# Tuning a nanobody against a peroxiredoxin

The target is a thioredoxin-dependent peroxiredoxin from Verrucomicrobiota.

Target sequence: MKLKIGDRAPEFRATAISGKYGAGQEVKLSDFRGEHVILYFYPKDNTPGCTTQACDLRDAWEEVKGSAQIFGVSVDSTASHQKFIDKFRLPFPLLSDSDKTLMKSYGVWVKKNFLGKKYMGTERTTFIIDPKGRIAKIFRKVKPNEHIDLLRQSIGHENSCEEKSGPERKSKRDRVQKK

Starting nanobody, numbered sequentially: QVQLVESGGGLVQAGDSLRLSCAASGRTSRINARAWFRQAPGKEREFVAAIASLFDDTYYADSVRGRFTISKDNAKNTVNLRMNSLKSEDTAIYYCAALARRGNSNLEDPKDYDYWGQGTQVTVSS

A model of the two together, with the target as the first chain:
Amino acid sequence: MKLKIGDRAPEFRATAISGKYGAGQEVKLSDFRGEHVILYFYPKDNTPGCTTQACDLRDAWEEVKGSAQIFGVSVDSTASHQKFIDKFRLPFPLLSDSDKTLMKSYGVWVKKNFLGKKYMGTERTTFIIDPKGRIAKIFRKVKPNEHIDLLRQSIGHENSCEEKSGPERKSKRDRVQKK
Amino acid sequence: QVQLVESGGGLVQAGDSLRLSCAASGRTSRINARAWFRQAPGKEREFVAAIASLFDDTYYADSVRGRFTISKDNAKNTVNLRMNSLKSEDTAIYYCAALARRGNSNLEDPKDYDYWGQGTQVTVSS
């Protein structure tokens, strides 16, 4: 079933590794009512695209960490996640979805075709879930190198393009920095 | 610490419009939502409207949906409540509030809000 904006985000229960969760703690989506949750689904730890995506988030972490609870999600084990986190010094938590329950409920475990061979895999997708547990935004078929810019635009620290045209932006740069 | 200051209350006639503002100061970077609550004499504080930090998602009590509009101005760090088609039932002290608690929170429950203004009176005469 394909989720759409406004739908109730499927409940999940999964082990989160690193960040405030250390070596592993179970989390549920309902634990985060009152704040935004960002789930970014990626195919596999320690591969070029997934590493680019994770490292870009790491490099922007101080900028984005205060705006939402952010989790990377893949089918990899907690042990694989720990190695990935250690290798690239990822400051944010990863969820282990080895039974694919989370990916299937979010509709991101899909048929893929590589060189005529069909198999099941993860469609790189990011969901933003609002404080009442409803889907606020969906970015499907995310390109790894574009992901951090999509998050920045969503979080609002980088004002939208429609706000950039005003003269106040130039004059307020000097004054707004005081606040 | 976050400080919230309401303004814009007053006495109006039924059918009129009024605009409330809530200015925030202090450490606002961890605020997940800003909201308006109201309390009529002899009643408990009730939810009116909320706006979330991301995407400016808005939420309304059924009694005000379609009449009230919550919005925010990030440059001024204010949250506004435009109240149209006011009724005598809207008479109350209006409080702005900010939610900083991470997790286990209900946007419509005043007990989950961490910071509160002192309130501004809105009186709607018939």
């Amino acid at each position: 079933m394909k989720l759409k904006i406004g739908d109730r985000a499927p409940e999940f229960r999964a082990t989160a590794i690193s960040g405030k969760y250390g070596a592993g703690q179970e989390v549920k989506l309902s634990d985060f009512r009152g704040e935004h949750v960002i789930l970014y689904f990626y195919p596999k730890d320690n591969t070029p695209g997934c590493t680019t995506q994770a490292c870009d988030l790491r490099d922007a972490w101080e900028e984005v960490k205060g705006s939402a609870q952010i989790f990377g999600v893949s089918v990899d084990s907690t042990a694989s996640h720990q190695k990935f986190i250690d290798k690239f010094r990822l400051p944010f938590p990863l969820l282990s979805d080895s039974d694919k329950t989370l990916m299937k409920s979010y509709g991101v475990w899909v048929k893929k075709n590589f060189l005529g061979k069909k198999y099941m895999g993860t469609e790189r997708t990011t969901f933003i879930i609002d404080p009442k547990g409803r889907i606020a935004k969906i970015f499907r078929k995310v390109k790894p190198n574009e992901h951090i810019d999509l998050l920045r635009q969503s979080i609002g620290h980088e004002n939208s393009c429609e706000e950039k045209s005003g003269p106040e932006r130039k004059s307020k740069r000097d004054r707004v920095q005081k606040k | 610490q976050v400080q919230l200051v309401e303004s814009g209350g007053g006495l109006v006639q039924a059918g009129d419009s009024l605009r409330l503002s809530c200015a925030a100061s202090g450490r606002t970077s961890r605020i997940n939502a800003r909201a308006w609550f109201r309390q009529a004499p002899g009643k408990e504080r009730e939810f009116v409207a909320a706006i979330a930090s991301l995407f400016d998602d808005t939420y309304y009590a059924d009694s005000v949906r379609g009449r009230f509009t919550i919005s925010k101005d990030n440059a001024k760090n204010t949250v506004n409540l435009r109240m149209n088609s006011l009724k005598s039932e809207d008479t109350a002290i209006y409080y702005c509030a900010a939610l900083a608690r991470r997790g286990n929170s209900n946007l419509e429950d005043p007990k989950d809000y961490d910071y509160w203004g002192q309130g501004t009176q809105v009186t709607v005469s018939s």

All structures and binding effects here are computed predictions rather than measurements.

## 1. Asparagine 32 to isoleucine

The binder's Asn32, in CDR1, hydrogen-bonds to the target's Gly34 backbone and touches Glu35. Does this substitution make the binder less sticky?

Prediction: Yes, less sticky. No reliable pose emerges; a branched, greasy side chain may suit this polar spot poorly.

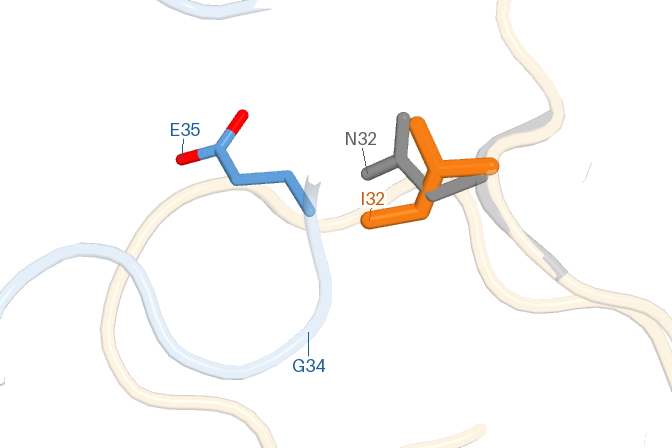
Asparagine 32 (gray) to isoleucine (orange), overlaid on the parent pose, with target Gly34 and Glu35 (blue). Each close-up shows one of several predicted models, with close polar atoms joined by dashes; only those that persist from model to model count as bonds in the text.

## 2. Arginine 101 to glutamate, arginine 102 to glutamine

In CDR3, Arg101 grazes target Gly34, while Arg102 salt-bridges target Glu35 near Lys20. Is this variant a weaker or stronger partner?

Prediction: Weaker, it appears. Its placement is uncertain, but trading two positive charges for a negative one near Glu35 probably hurts.

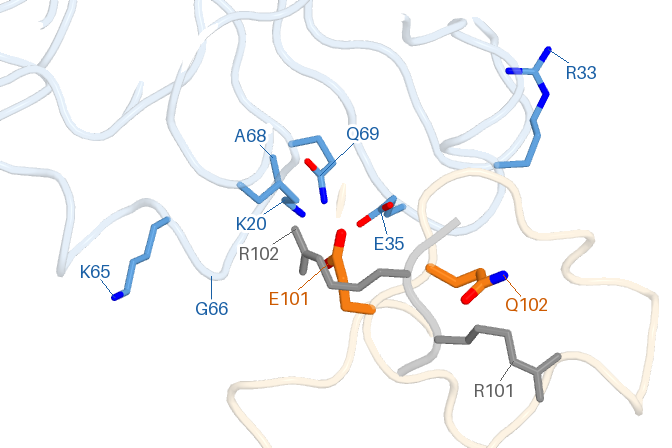
Arginine 101 to glutamate and arginine 102 to glutamine, overlaid on the parent pose near target Lys20 and Glu35.

## 3. Asparagine 32 to glycine, phenylalanine 55 to tyrosine

Asn32 meets target Gly34 and Glu35; Phe55, in CDR2, rests against target Ile128, Ala136, Lys137 and Ser154. What consequence do these substitutions have?

Prediction: Binding becomes weaker, with no dependable pose. Glycine might loosen CDR1, or the added hydroxyl might suit a partly hydrophobic patch poorly.

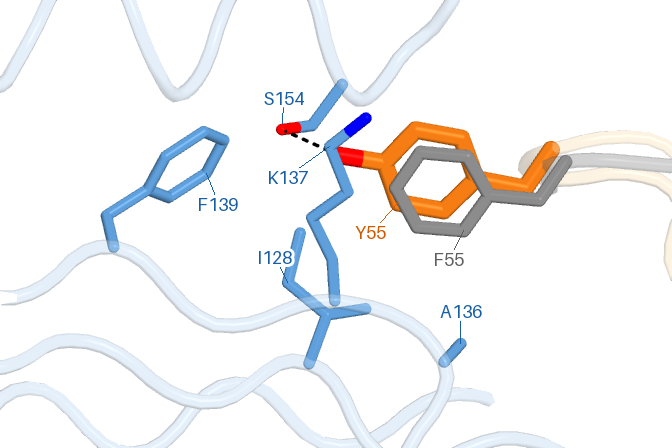
Phenylalanine 55 to tyrosine, beside target Ile128, Ala136 and Ser154.

## 4. Serine 29 to glycine, asparagine 104 to leucine

Ser29 in CDR1 makes no lasting contact; Asn104 in CDR3 forms backbone-to-backbone hydrogen bonds with target Asp31 and Arg33. Where does this variant stand against the parent sequence?

Prediction: Behind it, without a settled pose. Leucine may disfavor the loop shape behind those bonds, though glycine could also contribute.

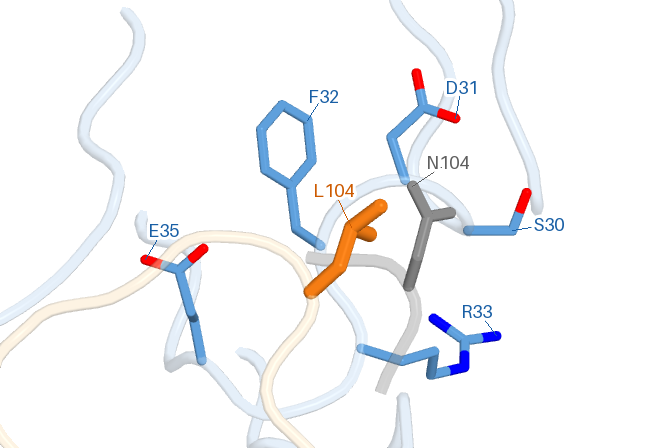
Asparagine 104 to leucine, beside target Asp31 and Arg33.

## 5. Leucine 54 to alanine, tyrosine 59 to arginine

In CDR2, Leu54 contacts target His36 and Ile155, while Tyr59 hydrogen-bonds to target Asp130 and touches Lys132. Does the binder become less sticky?

Prediction: Yes, and its pose is unresolved. Alanine may leave a gap, or arginine may repel Lys132.

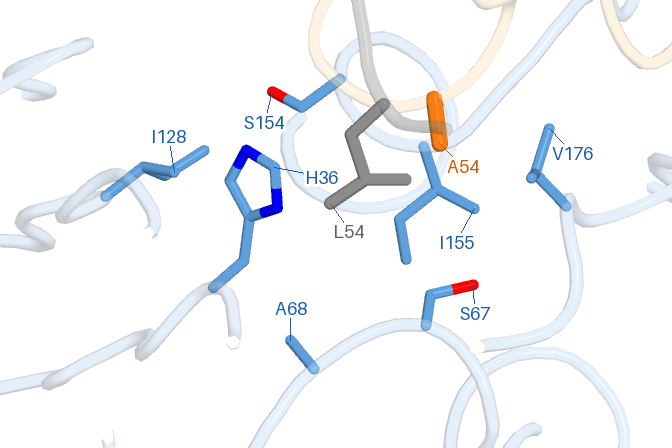
Leucine 54 to alanine, beside target His36 and Ile155.

## 6. Aspartate 57 to histidine

Asp57 in CDR2 sits near another negative charge, target Asp130. Is the variant a weaker or stronger partner?

Prediction: Weaker, it appears. No trustworthy pose results, and the old contacts do not explain the loss.

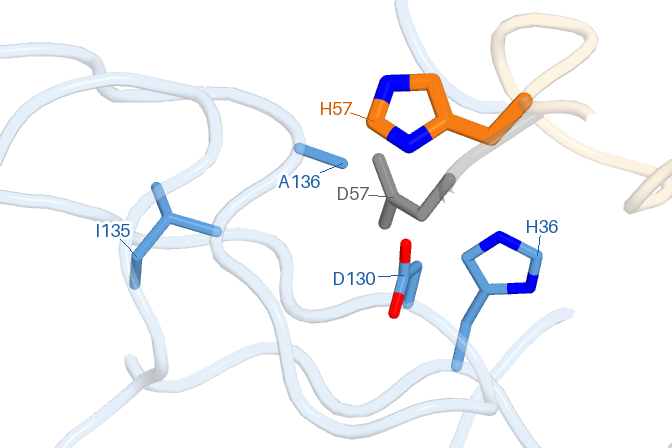
Aspartate 57 to histidine, beside target His36 and Asp130.

## 7. Leucine 54 to histidine

Leu54 lies against target His36 and Ile155, its backbone hydrogen-bonding to His36. What does this substitution do to binding?

Prediction: Binding becomes much stronger, and this variant becomes the parent sequence. The binder shifts, placing His54 against target Ser67. Phe55 gains target Ser67 and Ile155 but leaves Lys137, and Tyr59 presses against target Asp130. Binder Ala52 and Leu99 lose their contacts. The polar ring probably suits Ser67 and helps seat Phe55 better.

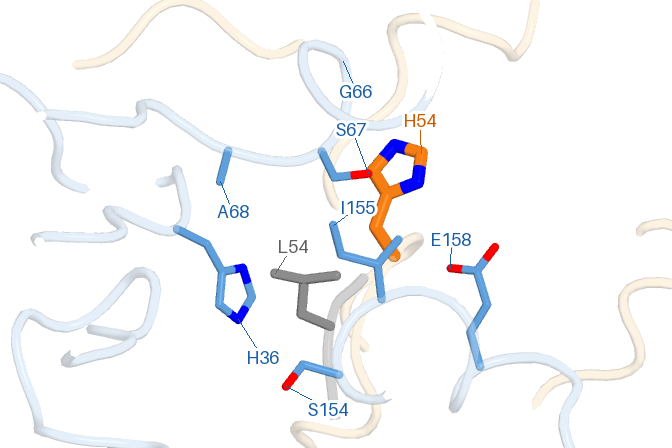
Leucine 54 to histidine, beside target His36, Ser67 and Ile155.

## 8. Asparagine 32 to alanine, asparagine 106 to aspartate

Asn32 still hydrogen-bonds to target Gly34; Asn106 in CDR3 has no stable partner. Where does this variant stand against the parent sequence?

Prediction: Ahead, so both substitutions carry forward. Ala32 only brushes target Gly34 and Glu35, and Asp106 remains unengaged. His54 gains a backbone hydrogen bond with target Gly156, and Leu99 regains target Gly34. A smaller residue 32 may let the shifted binder settle, but neither substitution is tested alone.

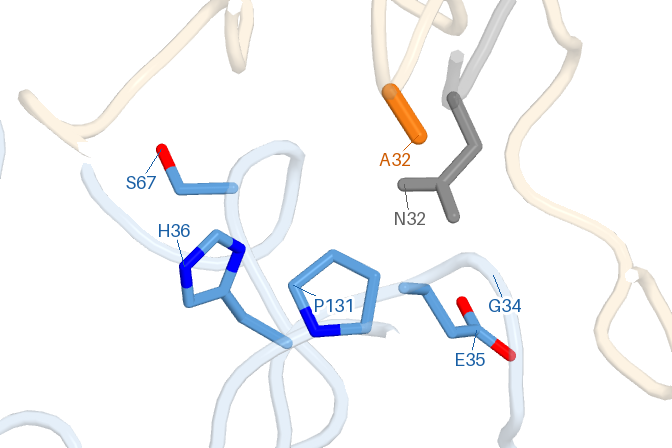
Asparagine 32 to alanine, beside target Gly34 and Glu35.

## 9. Histidine 54 to tyrosine, aspartate 56 to serine

His54 contacts target Ser67 and Gly156; its CDR2 neighbor Asp56 touches nothing consistently. Does the binder become less sticky?

Prediction: No, about equally sticky, so the parent sequence stays. In a shifted pose, Tyr54 meets target Gly66, Ser67 and Ile155, while Ser56 remains free. Phe55 gains a backbone bond to target Ile155, but Leu99 loses target Gly34 and Arg101 loses a bond to target Gly66. Gains and losses plausibly cancel.

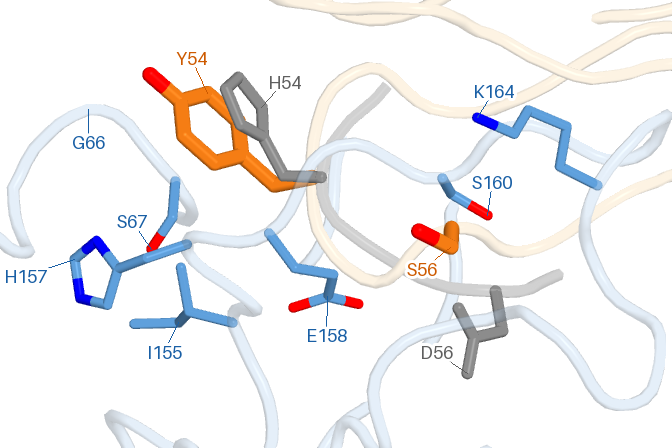
Histidine 54 to tyrosine and aspartate 56 to serine, with target Gly66, Ser67 and Ile155.

## 10. Arginine 101 to proline, arginine 102 to serine

Arg101 now salt-bridges target Glu35, touches Ala68 and hydrogen-bonds to the Lys65 and Gly66 backbones. Binder Arg102 merely skims Glu35. Is this variant a weaker or stronger partner?

Prediction: Much weaker, with no convincing pose. Losing Arg101's network is the likeliest cause, and proline may also distort CDR3.

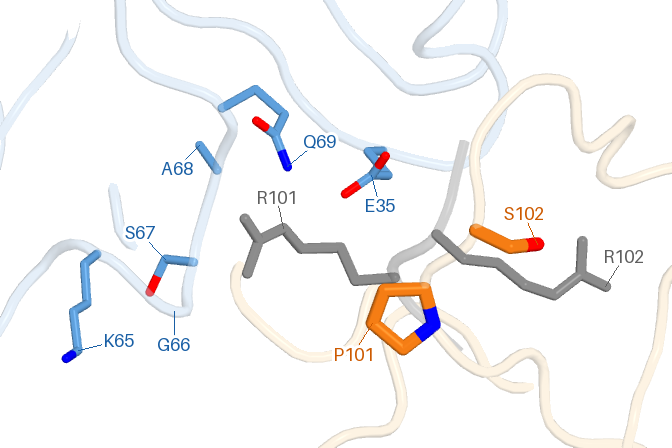
Arginine 101 to proline and arginine 102 to serine, with target Glu35, Lys65 and Gly66.

## 11. Tyrosine 59 to valine, arginine 101 to histidine

Tyr59 engages target Asp130 and Lys132; Arg101 links target Glu35, Lys65 and Gly66. What consequence follows for binding?

Prediction: It becomes far weaker, and the pose is uncertain. Valine lacks tyrosine's hydroxyl, and histidine lacks arginine's reach and dependable charge; either could matter.

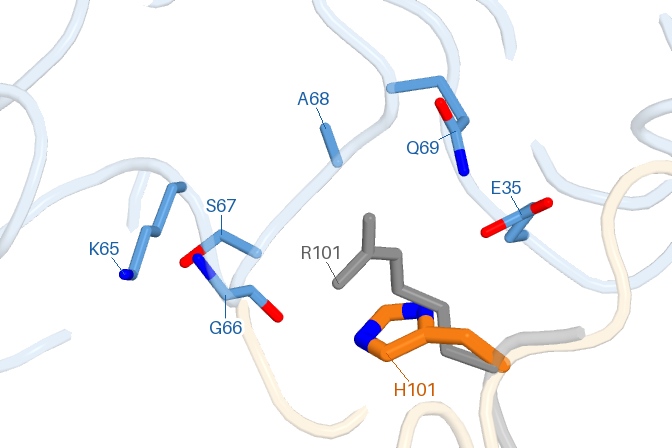
Arginine 101 to histidine, overlaid on the parent pose near target Glu35 and Gly66.

## 12. Alanine 33 to leucine, aspartate 56 to serine

Neither Ala33 in CDR1 nor Asp56 holds a steady target contact. Where does this variant stand against the parent sequence?

Prediction: Ahead, and both substitutions are kept. The pose adjusts, with Leu33 meeting target Pro131 as binder Leu107 leaves it. Ser56 stays unengaged. Leucine's hydrophobic reach toward the proline ring may help, though serine could share the credit.

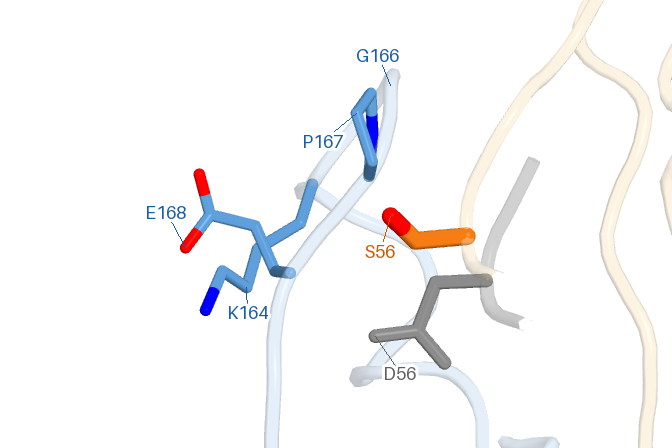
Aspartate 56 to serine, with target Lys164 and Glu168.

## 13. Tyrosine 59 to tryptophan

Tyr59 hydrogen-bonds to target Asp130 and leans on Lys132. Does the binder become less sticky?

Prediction: No, about equally sticky, and tyrosine stays. Trp59 covers target Asp130, Pro131 and Lys132, so broader packing may offset the lost hydrogen bond.

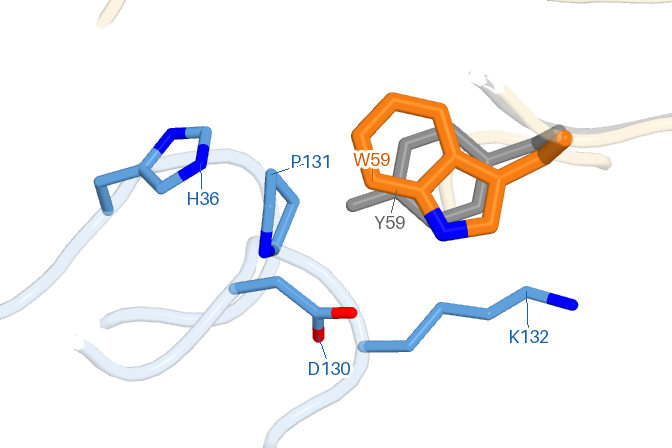
Tyrosine 59 to tryptophan, beside target Asp130, Pro131 and Lys132.

## 14. Glycine 103 to asparagine, leucine 107 to threonine

In CDR3, Gly103's backbone hydrogen-bonds to target Glu35, and Leu107 rests on target Lys132. Is this variant a weaker or stronger partner?

Prediction: Far weaker, and it cannot be placed reliably. A side chain at 103 may crowd the loop, or threonine may pack less well than leucine.

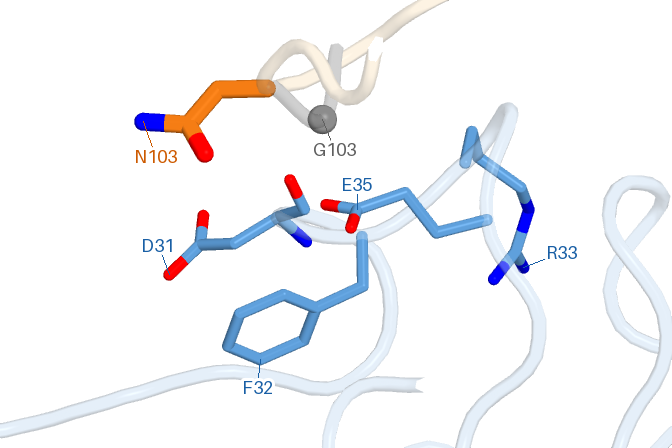
Glycine 103 to asparagine, beside target Arg33 and Glu35.

## 15. Aspartate 57 to asparagine, arginine 101 to threonine

Asp57 now hydrogen-bonds to target His36, while Arg101 retains its bonds to target Glu35, Lys65 and Gly66. What happens to binding?

Prediction: It becomes much weaker, with no clear pose. Short, neutral threonine probably cannot replace arginine; the effect at 57 cannot be separated.

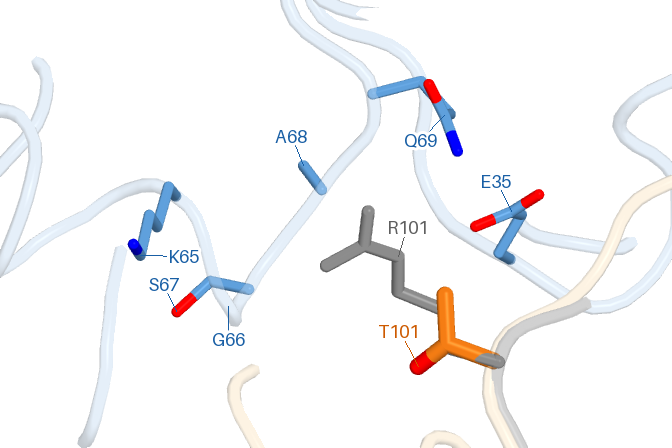
Arginine 101 to threonine, overlaid on the parent pose near target Glu35 and Lys65.

## 16. Arginine 101 to aspartate

Arg101 pairs its positive charge with target Glu35 and bonds to the nearby target backbone. Where does this variant stand against the parent sequence?

Prediction: Far behind, lacking a credible pose. This single substitution isolates position 101: aspartate likely forfeits those bonds and repels Glu35.

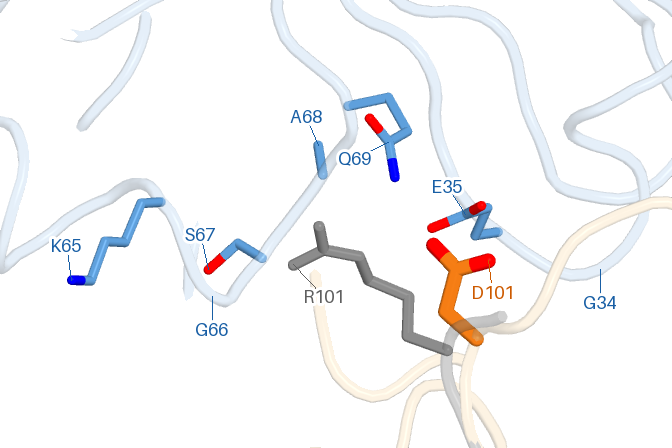
Arginine 101 to aspartate, overlaid on the parent pose near target Glu35, Lys65 and Gly66.

## 17. Asparagine 104 to phenylalanine

Asn104 sits against target Asp31 and shares backbone hydrogen bonds with it and Arg33. Does the binder become less sticky?

Prediction: Yes, much less sticky, with no well-defined pose. As may be true of leucine here, a bulky hydrophobic side chain probably disrupts the backbone pairing.

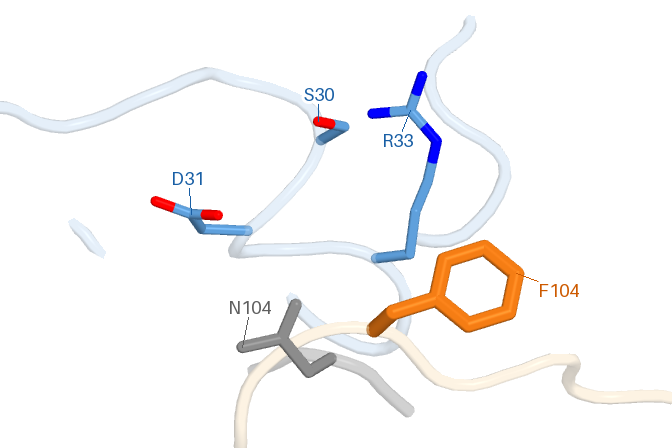
Asparagine 104 to phenylalanine, beside target Ser30, Asp31 and Arg33.

## What this target wants

The best design is variant 12, predicted to bind far better than the start. It carries asparagine 32 to alanine, alanine 33 to leucine, leucine 54 to histidine, aspartate 56 to serine and asparagine 106 to aspartate.

Final sequence: QVQLVESGGGLVQAGDSLRLSCAASGRTSRIALRAWFRQAPGKEREFVAAIASHFSDTYYADSVRGRFTISKDNAKNTVNLRMNSLKSEDTAIYYCAALARRGNSDLEDPKDYDYWGQGTQVTVSS

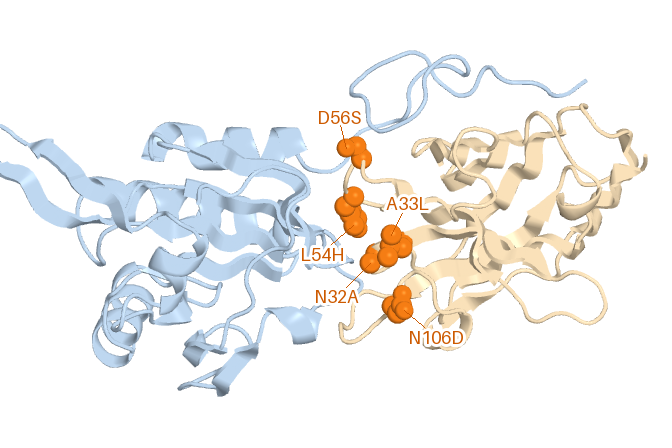
The final complex, with the target pale blue, the binder pale orange and substituted side chains as orange spheres.

In CDR3, the predictions favor a long, positive arginine at 101 for target Glu35 and the Lys65 and Gly66 backbones. Compact Gly103, Asn104 and Ser105 supply backbone bonds along target residues 31 to 35, while Leu107 and Glu108 meet target Lys132 with packing and opposite charge.

In CDR2, they favor histidine or possibly tyrosine at 54 beside target Ser67, phenylalanine at 55 against target Ile128 and Ile155, aspartate at 57 for target His36, and an aromatic ring at 59 by target Asp130. In CDR1, they favor small Ala32 and hydrophobic Leu33, the latter on target Pro131, though each arrives with a second substitution.

The predictions argue against removing or reversing the charge at 101, large hydrophobic residues at 104, isoleucine at 32 and histidine at 57.